# Mutating an antibody Fv against a Burkholderiaceae beta/gamma crystallin

The site on this Burkholderiaceae beta/gamma crystallin posed a problem of mixed chemistry. Acidic side chains lay among arginines and small hydrophobic patches, so an antibody had to cover the nonpolar surface without burying charges of either sign unpartnered. All structures and effects described here were predicted, and none was measured.

Target sequence: MIRRALAIIALALAQQAYAKPLAIPNDDSAADKAIAITTQYQLTHDNVECLQFDTFDKGTFYVVRVREIRPKACGGAPDVSPTLFFLKIRKSYGRTLMSADGDGSRYVLPKRVTKSD

Starting Fv: VH: DVQLQESGPSLVKPSQTLSLTCSVTGDSLTYSLWSWIRKFPGNRLEYMGYVTYSGGTYYNPSLKSRISITRDTSKNQYYLDLNSVTTEDTATYYCANLNRGYWGQGTLVTVSA VL: DIVLTQSPATLSVTPGNSVSLSCRASQSINIDLHWYQQKSHESPRLLIKFTSQLASGIPSRFSGSGSGTDFTLSINSVETEDFGMYFCQQDNTNLYTFGGGTKLEIK

In silico complex, binder last:
Amino acid sequence: MIRRALAIIALALAQQAYAKPLAIPNDDSAADKAIAITTQYQLTHDNVECLQFDTFDKGTFYVVRVREIRPKACGGAPDVSPTLFFLKIRKSYGRTLMSADGDGSRYVLPKRVTKSD
Amino acid sequence: DVQLQESGPSLVKPSQTLSLTCSVTGDSLTYSLWSWIRKFPGNRLEYMGYVTYSGGTYYNPSLKSRISITRDTSKNQYYLDLNSVTTEDTATYYCANLNRGYWGQGTLVTVSA
Amino acid sequence: DIVLTQSPATLSVTPGNSVSLSCRASQSINIDLHWYQQKSHESPRLLIKFTSQLASGIPSRFSGSGSGTDFTLSINSVETEDFGMYFCQQDNTNLYTFGGGTKLEIK
């Protein structure tokens, strides 16, 4: 009765949200998505201008390695470009996961860094 | 489509400052490194340094006392100044965004008395 | 500085044959090695990024392999348009460096 109508409405709303995908068709789009996710979720204390986003095409998804770059204003040793984390980004609709470990072996939902990190 | 174009003098006298402009069109690459690279006679390539969109810089240590890279975001341009040039600075100068694979066409600068 | 040593300096090949170009780094650069082609009077053109990834619009006859210190660019069935200079470049550190180049010429 009413519960069947509510289930149909919920399914339609889920389909409408899914029907608005942000496809990621190329390296530039993958980098742009990685930048947006990194800033939106505050995945690092670094200013985004102190980051480099290396894209790796893996077929159905991109892996994006996020590294520090060290122009004078960003501090740190200028000859080092350490990896901070990886992002895994689906090509079809941009679903993004973040590496749970420094080596990129496991992925979780993006986690905001804490102020003490 | 991102395009880069170098401009500036093709001849500079020793001890003067070499000044070049890179004009960028198709502006889609915020948060990129805007680089200068030069190619000497004999095909040796040297990375000179970069400027970021917000003005942060990195310079090749071999040039750090002589080089300045700046930008003007309102004109979508960035600049190279290389002070106290010698004939050894004769090269083709490129502006580039290396991590995206965009290069200007290059401009030959000759340093000669 | 990370020194990239390319060999051979010149490689002569008949179109249709396959070749391999070598780039060796003075220290480990992980996979952070890129390959460029430069023809006379042209700007460098990115062929391969991060060791093995074909850049957009590059023919599949180009491929890359290696890791650490030893890297190879392979061209399967060389075409006349492939003759020119080839450079490797590393971005493992902020001071990017280039190899001395390999000239690919017609035999």
């Amino acid at each position: 009765m009413i519960r069947r109508a509510l289930a149909i409405i919920a399914l339609a709303l889920a389909q409408q949200a899914y029907a608005k995908p942000l496809a990621i068709p190329n390296d530039d789009s993958a980098a742009d998505k990685a930048i947006a996710i990194t800033t939106q979720y505050q995945l690092t204390h670094d200013n985004v201008e102190c980051l480099q986003f290396d894209t790796f095409d893996k077929g159905t998804f991109y892996v994006v390695r996020v590294r520090e770059i060290r122009p004078k204003a960003c501090g740190g040793a200028p000859d080092v470009s350490p990896t901070l984390f990886f992002l895994k980004i689906r090509k079809s609709y941009g679903r993004t996961l973040m590496s749970a470990d420094g080596d990129g072996s496991r992925y979780v939902l993006p986690k905001r860094v804490t102020k003490s990190d | 489509d991102v395009q880069l174009q170098e401009s500036g003098p093709s001849l500079v006298k020793p001890s003067q400052t070499l000044s070049l402009t890179c004009s960028v069109t198709g502006d889609s690459l915020t948060y990129s490194l805007w680089s200068w690279i030069r190619k000497f006679p004999g095909n040796r390539l040297e990375y000179m340094g970069y400027v970021t969109y917000s003005g942060g810089t990195y310079y090749n240590p071999s040039l750090k006392s002589r080089i300045s890279i700046t930008r003007d975001t309102s004109k979508n341009q960035y600049y190279l100044d290389l002070n106290s040039v010698t004939t050894e600075d004769t090269a083709t100068y490129y502006c580039a965004n290396l991590n995206r694979g965009y290069w200007g066409q290059g401009t030959l600068v000759t340093v000669s008395a | 500085d990370i020194v990239l040593t390319q060999s051979p300096a010149t490689l002569s090949v008949t179109p249709g044959n396959s070749v391999s170009l070598s780039c060796r780094a003075s220290q480990s650069i992980n996979i952070d090695l890129h390959w460029y082609q430069q023809k006379s009077h042209e700007s460098p053109r990115l062929l391969i990024k991060f060791t093995s990834q074909l850049a957009s619009g590059i023919p599949s006859r180009f491929s890359g392999s290696g890791s650490g210190t030893d890297f190879t660019l392979s061209i399967n069935s060389v075409e006349t348009e492939d003759f020119g200079m080839y450079f490797c470049q590393q971005d493992n550190t902020n001071l990017y460096t280039f190899g001395g180049g390999t000239k690919l010429e017609i035999k």

Numbering ran sequentially along each chain and followed no antibody scheme. Each variant was made from the best design so far, called the parent, and compared with it.

## Light-chain D32Y

Light-chain D32, in CDR-L1, formed a salt bridge with target R65. On this prediction, D32Y would make binding much weaker. The variant could not be placed reliably on the target, so its contacts were unknown. Removing the arginine's charge partner and adding a bulky ring could both have contributed.

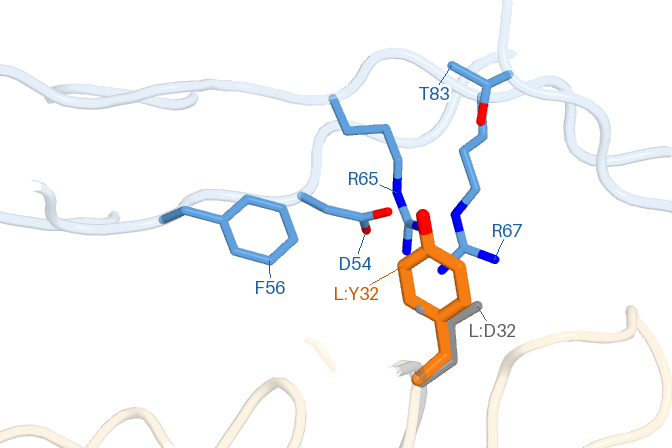
Light-chain D32Y is overlaid on the parent's pose, with the old side chain gray, the new one orange, and target residues including R65 and R67 blue. The close-ups each come from a single predicted structure, whose polar contacts are dashed; the text follows the consensus of the predictions, so the two can differ.

## Heavy-chain L33R

Heavy-chain L33, in CDR-H1, rested against target I69. Of the parent and the L33R variant, the better predicted binder was the parent. The arginine hydrogen-bonded to target S81 but lay near the positive charge of target R67. The Fv shifted, losing polar links to target E49, K72 and D27. Exchanging a hydrophobic contact for charge repulsion was the likely cost.

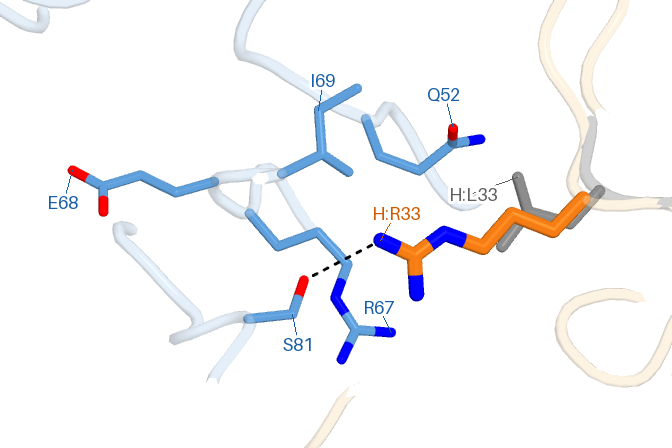
Heavy-chain L33R is shown near target R67, I69 and S81, with the parent overlaid on the new pose.

## Heavy-chain S54R

Heavy-chain S54, in CDR-H2, hydrogen-bonded to target E49. With S54R, predicted binding held steady. The arginine lay against that glutamate without forming a salt bridge. As the pose shifted, heavy-chain L33 gained contact with target Q52 and light-chain K49 lost its bridge to target D27, among other changes that may have cancelled out. The parent was kept.

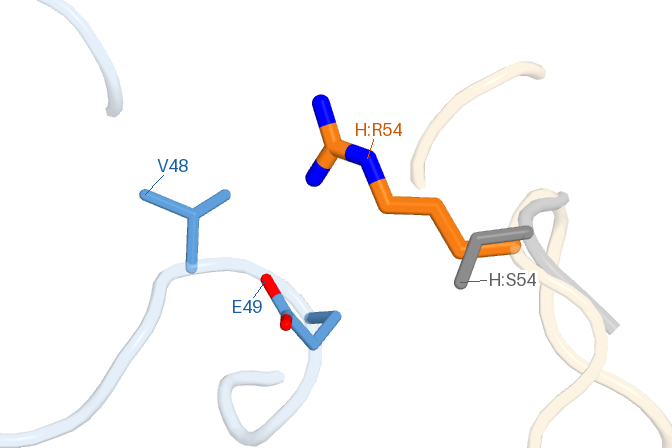
Heavy-chain S54R is shown beside target V48 and E49, with the parent overlaid on the new pose.

## Heavy-chain L33F with light-chain D32E and N94Q

In the parent, heavy-chain L33 touched target I69, light-chain D32 paired with target R65, and light-chain N94 in CDR-L3 lay against target P78 and hydrogen-bonded to its backbone. The predicted change for L33F, D32E and N94Q together was a large decrease in binding. No dependable pose emerged, and the loss could not be assigned to any one mutation.

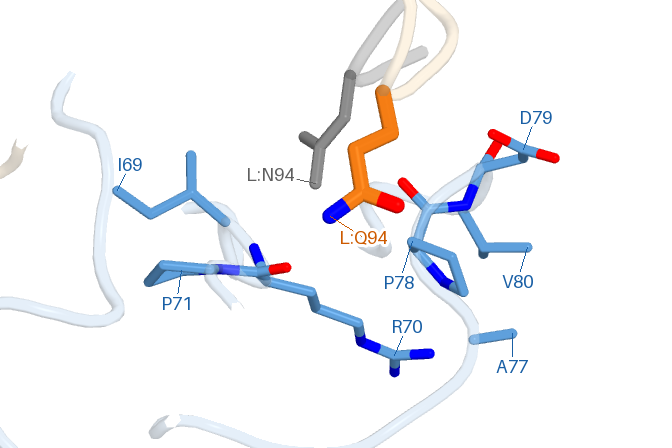
Light-chain N94Q is overlaid on the parent's pose near target R70, P78 and D79.

## Light-chain F50L

Light-chain F50, in CDR-L2, covered target D54 and F56. As modelled, F50L would make binding weaker. Leucine still reached target F56 but no longer met D54, suggesting that the broad aromatic ring spanned surface that a smaller, branched side chain could not.

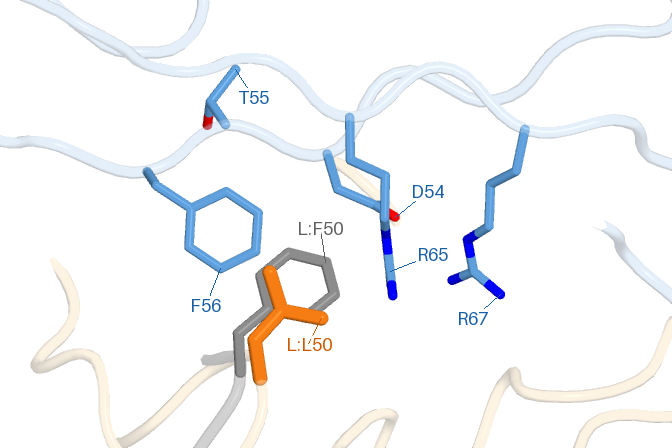
Light-chain F50L is shown with target D54, T55 and F56.

## Light-chain Y96F

Light-chain Y96, in CDR-L3, hydrogen-bonded to target Q52. Between the parent and Y96F, the prediction favored the parent by a wide margin. Phenylalanine settled against target R67, and the Fv moved, giving up polar links to target E49, K72 and D27. Since only a hydroxyl had been removed, its hydrogen bond probably helped to orient this parent.

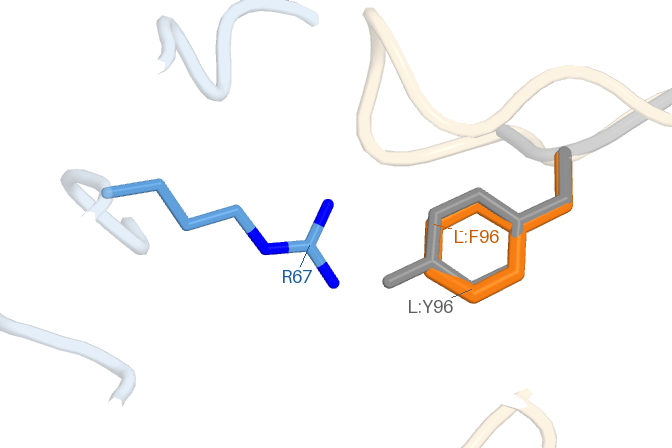
Light-chain Y96F is shown beside target R67, with the parent overlaid on the new pose.

## Heavy-chain Y31V and T52P with light-chain D91Q

Heavy-chain Y31 in CDR-H1 touched target I35 and V48, and heavy-chain T52 in CDR-H2 hydrogen-bonded to target E49. Light-chain D91 in CDR-L3 bonded to target Q52 and formed a salt bridge with R67, but sat near the like-charged target D54. With Y31V, T52P and D91Q, computed binding stayed about level.

Valine kept the hydrophobic contacts, and proline leaned on target E49. Glutamine touched target Q52 and retained a backbone hydrogen bond to R67, shedding both the salt bridge and the repulsion. Those effects may have offset each other, although none was isolated. The mutations were not carried forward.

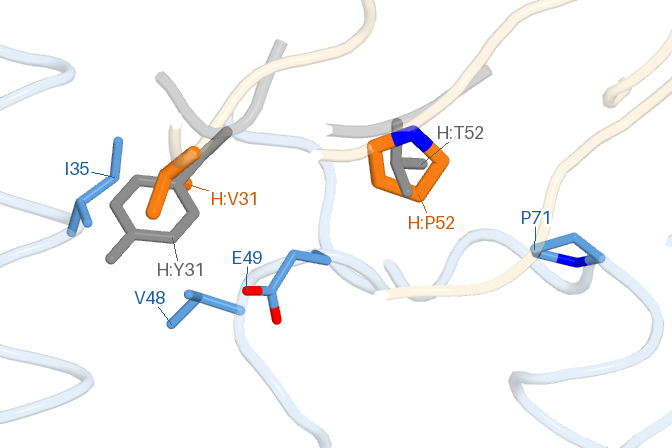
Heavy-chain Y31V and T52P are shown with target I35, V48, E49 and P71.

## Heavy-chain S54T

Heavy-chain S54 offered a hydrogen bond to target E49. The predicted change in binding for S54T was essentially none. Threonine preserved the bond and added some packing against the same glutamate, apparently too little to matter. Serine stayed.

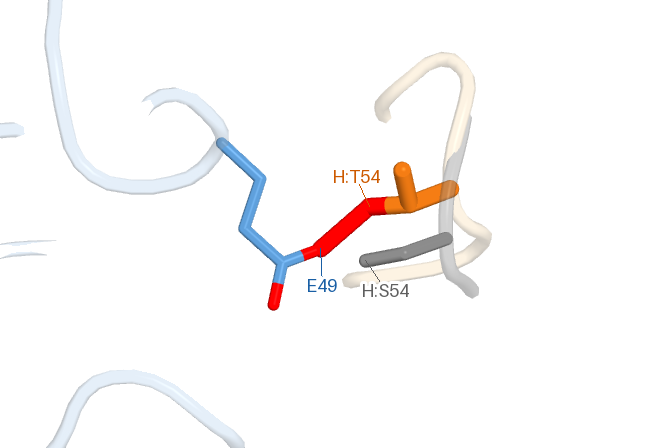
Heavy-chain S54T is shown beside target E49.

## Heavy-chain Y31E

Heavy-chain Y31 sat on the hydrophobic target pair I35 and V48. On this prediction, Y31E would leave binding about the same. Glutamate kept contact with target I35 and came near the negative target D32, while heavy-chain T52 gained packing against target E49. The aromatic ring seemed dispensable here, but the parent was retained.

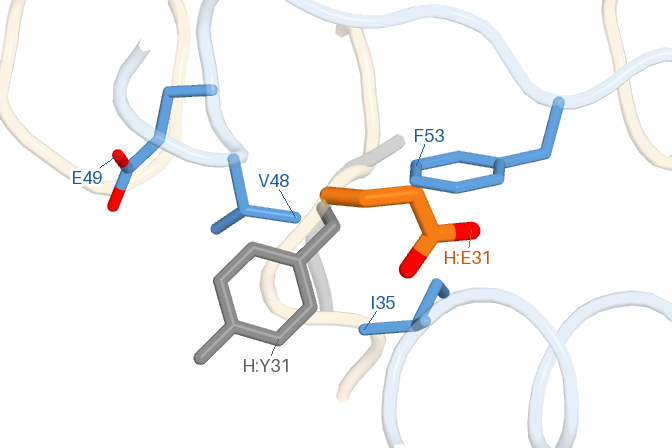
Heavy-chain Y31E is shown with target I35, V48 and E49.

## Light-chain I31F

Light-chain I31, in CDR-L1, contacted target F56. Of the parent and I31F, neither was the better predicted binder. The ring reached target R65 as well as F56, yet the added contact brought no evident benefit, and the mutation was dropped.

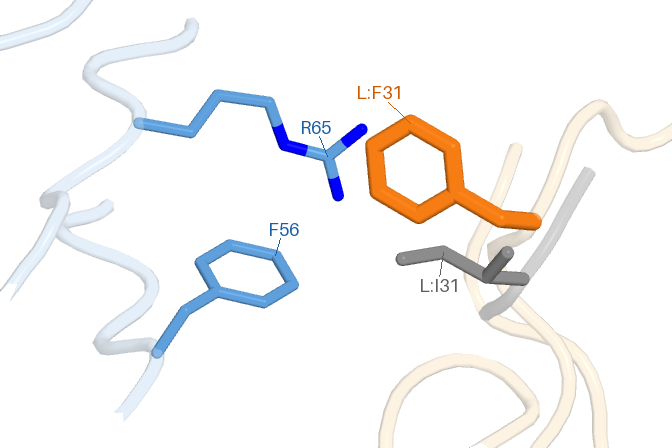
Light-chain I31F is shown with target F56 and R65.

## Light-chain N94Q

Light-chain N94 touched target P78 and hydrogen-bonded to its backbone. With N94Q alone, predicted binding improved. Glutamine instead lay against target R70 and bonded to that backbone, while light-chain T93 lost its packing against target D79. The extra methylene may have let the amide reach a better-placed partner.

This variant became the parent. Its result suggested that the earlier loss with heavy-chain L33F and light-chain D32E had come from those mutations or from the combination.

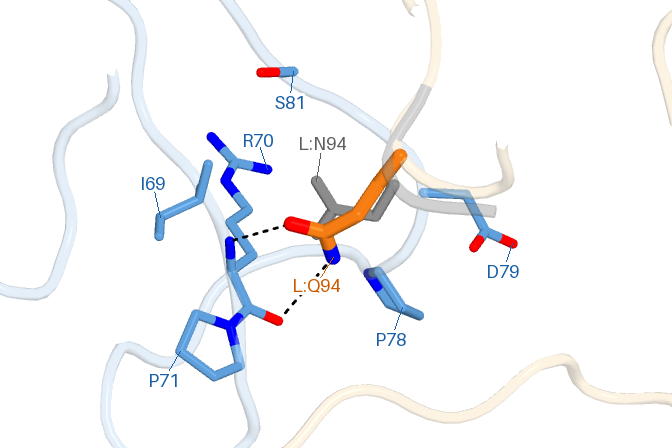
Light-chain N94Q is shown with target R70, P71, P78 and D79.

## Light-chain I31Y

Light-chain I31 still rested on target F56. For I31Y, the computed change in binding was negligible. Tyrosine touched target F56 and R65 and hydrogen-bonded to the arginine. As with phenylalanine, more contact did not help, perhaps because the new bond merely replaced one to water. Isoleucine stayed.

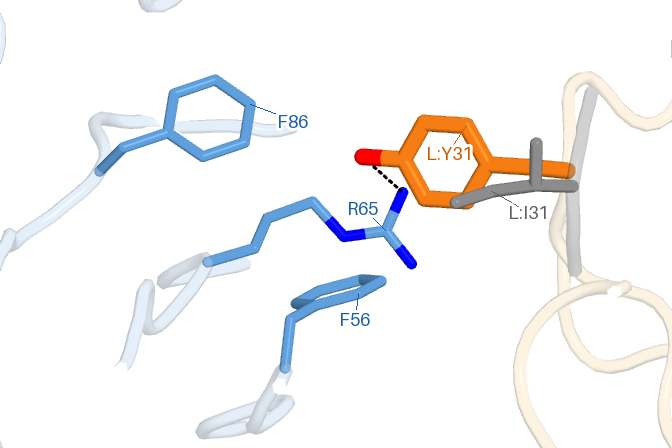
Light-chain I31Y is shown with target F56, R65 and F86.

## Light-chain K49H

Light-chain K49, a framework residue, formed a salt bridge with target D27 and hydrogen-bonded to the side chain and backbone of target T55. As modelled, K49H would weaken binding. Histidine met target F56 and K58 instead, and the shifted pose brought heavy-chain D27 near the target's own D27. Shorter and mostly uncharged, histidine probably could not replace the lysine's ammonium group.

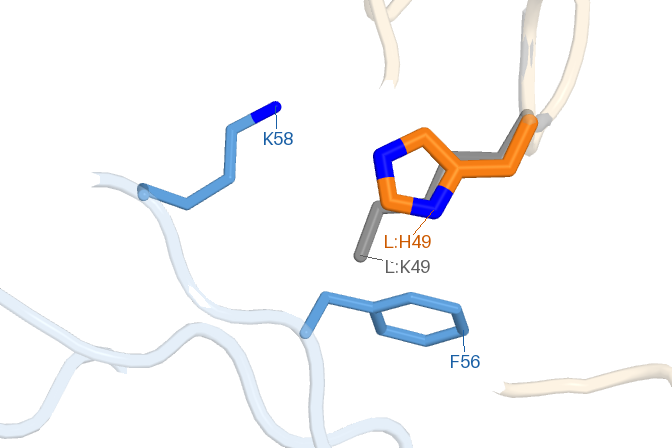
Light-chain K49H is shown near target F56 and K58, with the parent overlaid on the new pose.

## Heavy-chain T52I

In this parent, heavy-chain T52 only grazed target E49, I69 and P71. Of the parent and the T52I variant, the better predicted binder was the variant. Isoleucine packed against target E49, probably filling space that threonine had left loose. Proline had made a similar contact without a gain, but alongside other mutations and in a different parent. T52I was carried forward.

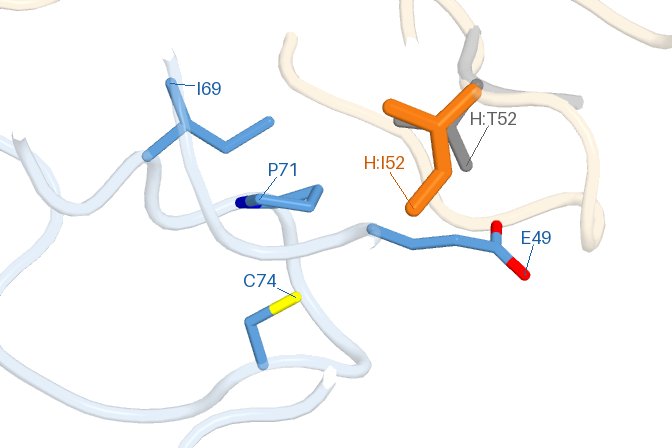
Heavy-chain T52I is shown with target E49, I69 and P71.

## Heavy-chain Y31P and Y58V with light-chain T93K

Heavy-chain Y31 now touched target I35, V48 and E49, heavy-chain Y58 in CDR-H2 lay on target P78, and light-chain T93 in CDR-L3 brushed target D79. With Y31P, Y58V and T93K, modelled binding improved.

Proline contacted target V48 and E49, valine met target P71, and lysine remained only marginally in touch with target D79. Heavy-chain I52 also reached target P71, and heavy-chain Y53 gained packing and a backbone hydrogen bond with target E49. The bonds from heavy-chain T57 to target K72 and from light-chain Q94 to target R70 were lost. A closer fit of CDR-H2 may have explained the gain, but no single mutation could be credited. All three entered the parent.

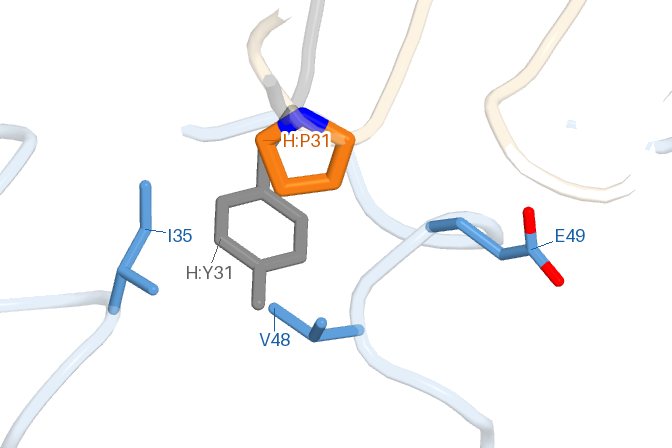
Heavy-chain Y31P is shown with target I35, V48 and E49.

## Heavy-chain S32Y with light-chain K49S and F50N

Heavy-chain S32, in CDR-H1, hydrogen-bonded to the backbone of target L51. Light-chain K49 held target D27 and T55, and light-chain F50 covered target D54 and F56. The predicted change for S32Y, K49S and F50N was a steep fall in binding.

Tyrosine scarcely reached target I35, serine found no stable partner, and asparagine touched target F56 while bonding to target R65. The loss was consistent with the earlier single mutations at light-chain positions 49 and 50, though each mutation's share was unknown.

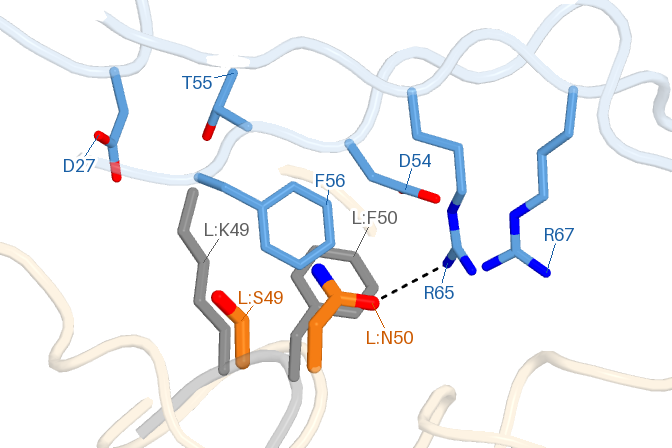
Light-chain K49S and F50N are shown with target D27, D54, T55, F56 and R65.

## Heavy-chain S32K

Heavy-chain S32 bonded to the backbone of target L51. On this prediction, S32K would make no real difference to binding. Lysine made no lasting target contact, while light-chain Q53 in CDR-L2 gained a hydrogen bond to the backbone of target T55. The serine's bond was perhaps minor, or its loss was compensated. The parent was kept.

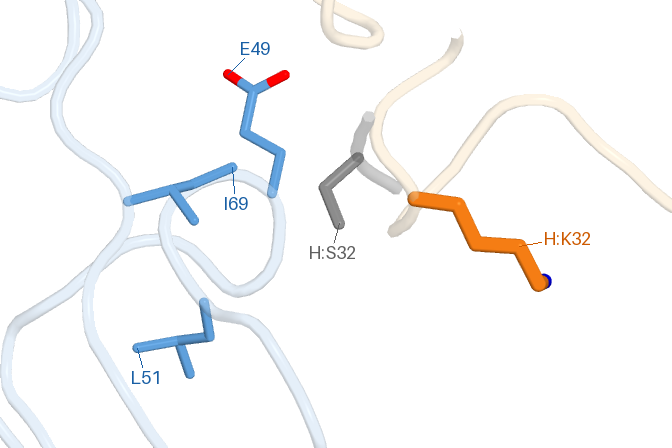
Heavy-chain S32K is shown with target E49, L51 and I69.

## The resulting Fv and what the site favored

The best design carried heavy-chain Y31P, T52I and Y58V with light-chain T93K and N94Q. It was predicted to bind far better than the starting Fv, and its interface was modelled with confidence.

Final Fv: VH: DVQLQESGPSLVKPSQTLSLTCSVTGDSLTPSLWSWIRKFPGNRLEYMGYVIYSGGTVYNPSLKSRISITRDTSKNQYYLDLNSVTTEDTATYYCANLNRGYWGQGTLVTVSA VL: DIVLTQSPATLSVTPGNSVSLSCRASQSINIDLHWYQQKSHESPRLLIKFTSQLASGIPSRFSGSGSGTDFTLSINSVETEDFGMYFCQQDNKQLYTFGGGTKLEIK

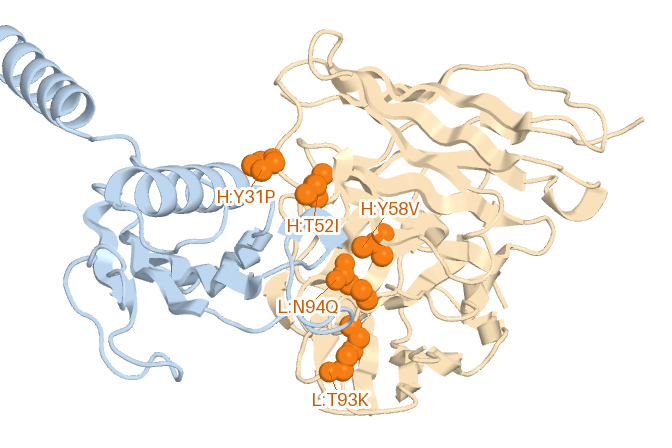
The whole final complex is shown with the target pale blue, the Fv pale orange, and the mutated side chains as orange spheres.

On the light chain, the predictions favored matched charges and specific aromatic residues: lysine at 49 for target D27 and T55, aspartate at 32 for target R65 and R67, and phenylalanine at 50 across target D54 and F56. They also favored tyrosine at light-chain 96 and glutamine at 94, although neither appeared among the final design's main contacts.

On the heavy chain, they favored nonpolar packing around target V48, E49, I69 and P71, supplied by leucine at 33, isoleucine at 52 and, as part of a combined change, proline at 31 and valine at 58. Heavy-chain R100 paired with target D28 and D32, and heavy-chain N99 and Y102 hydrogen-bonded to target D54 and D28 respectively, but these positions were never varied.

Larger side chains at light-chain 31 or heavy-chain 54 brought no predicted gain. The changes to avoid were a positive charge at heavy-chain 33 beside target R67, a bulky neutral ring at light-chain 32, and removal of the charge at light-chain 49, the ring at 50 or the hydroxyl at 96.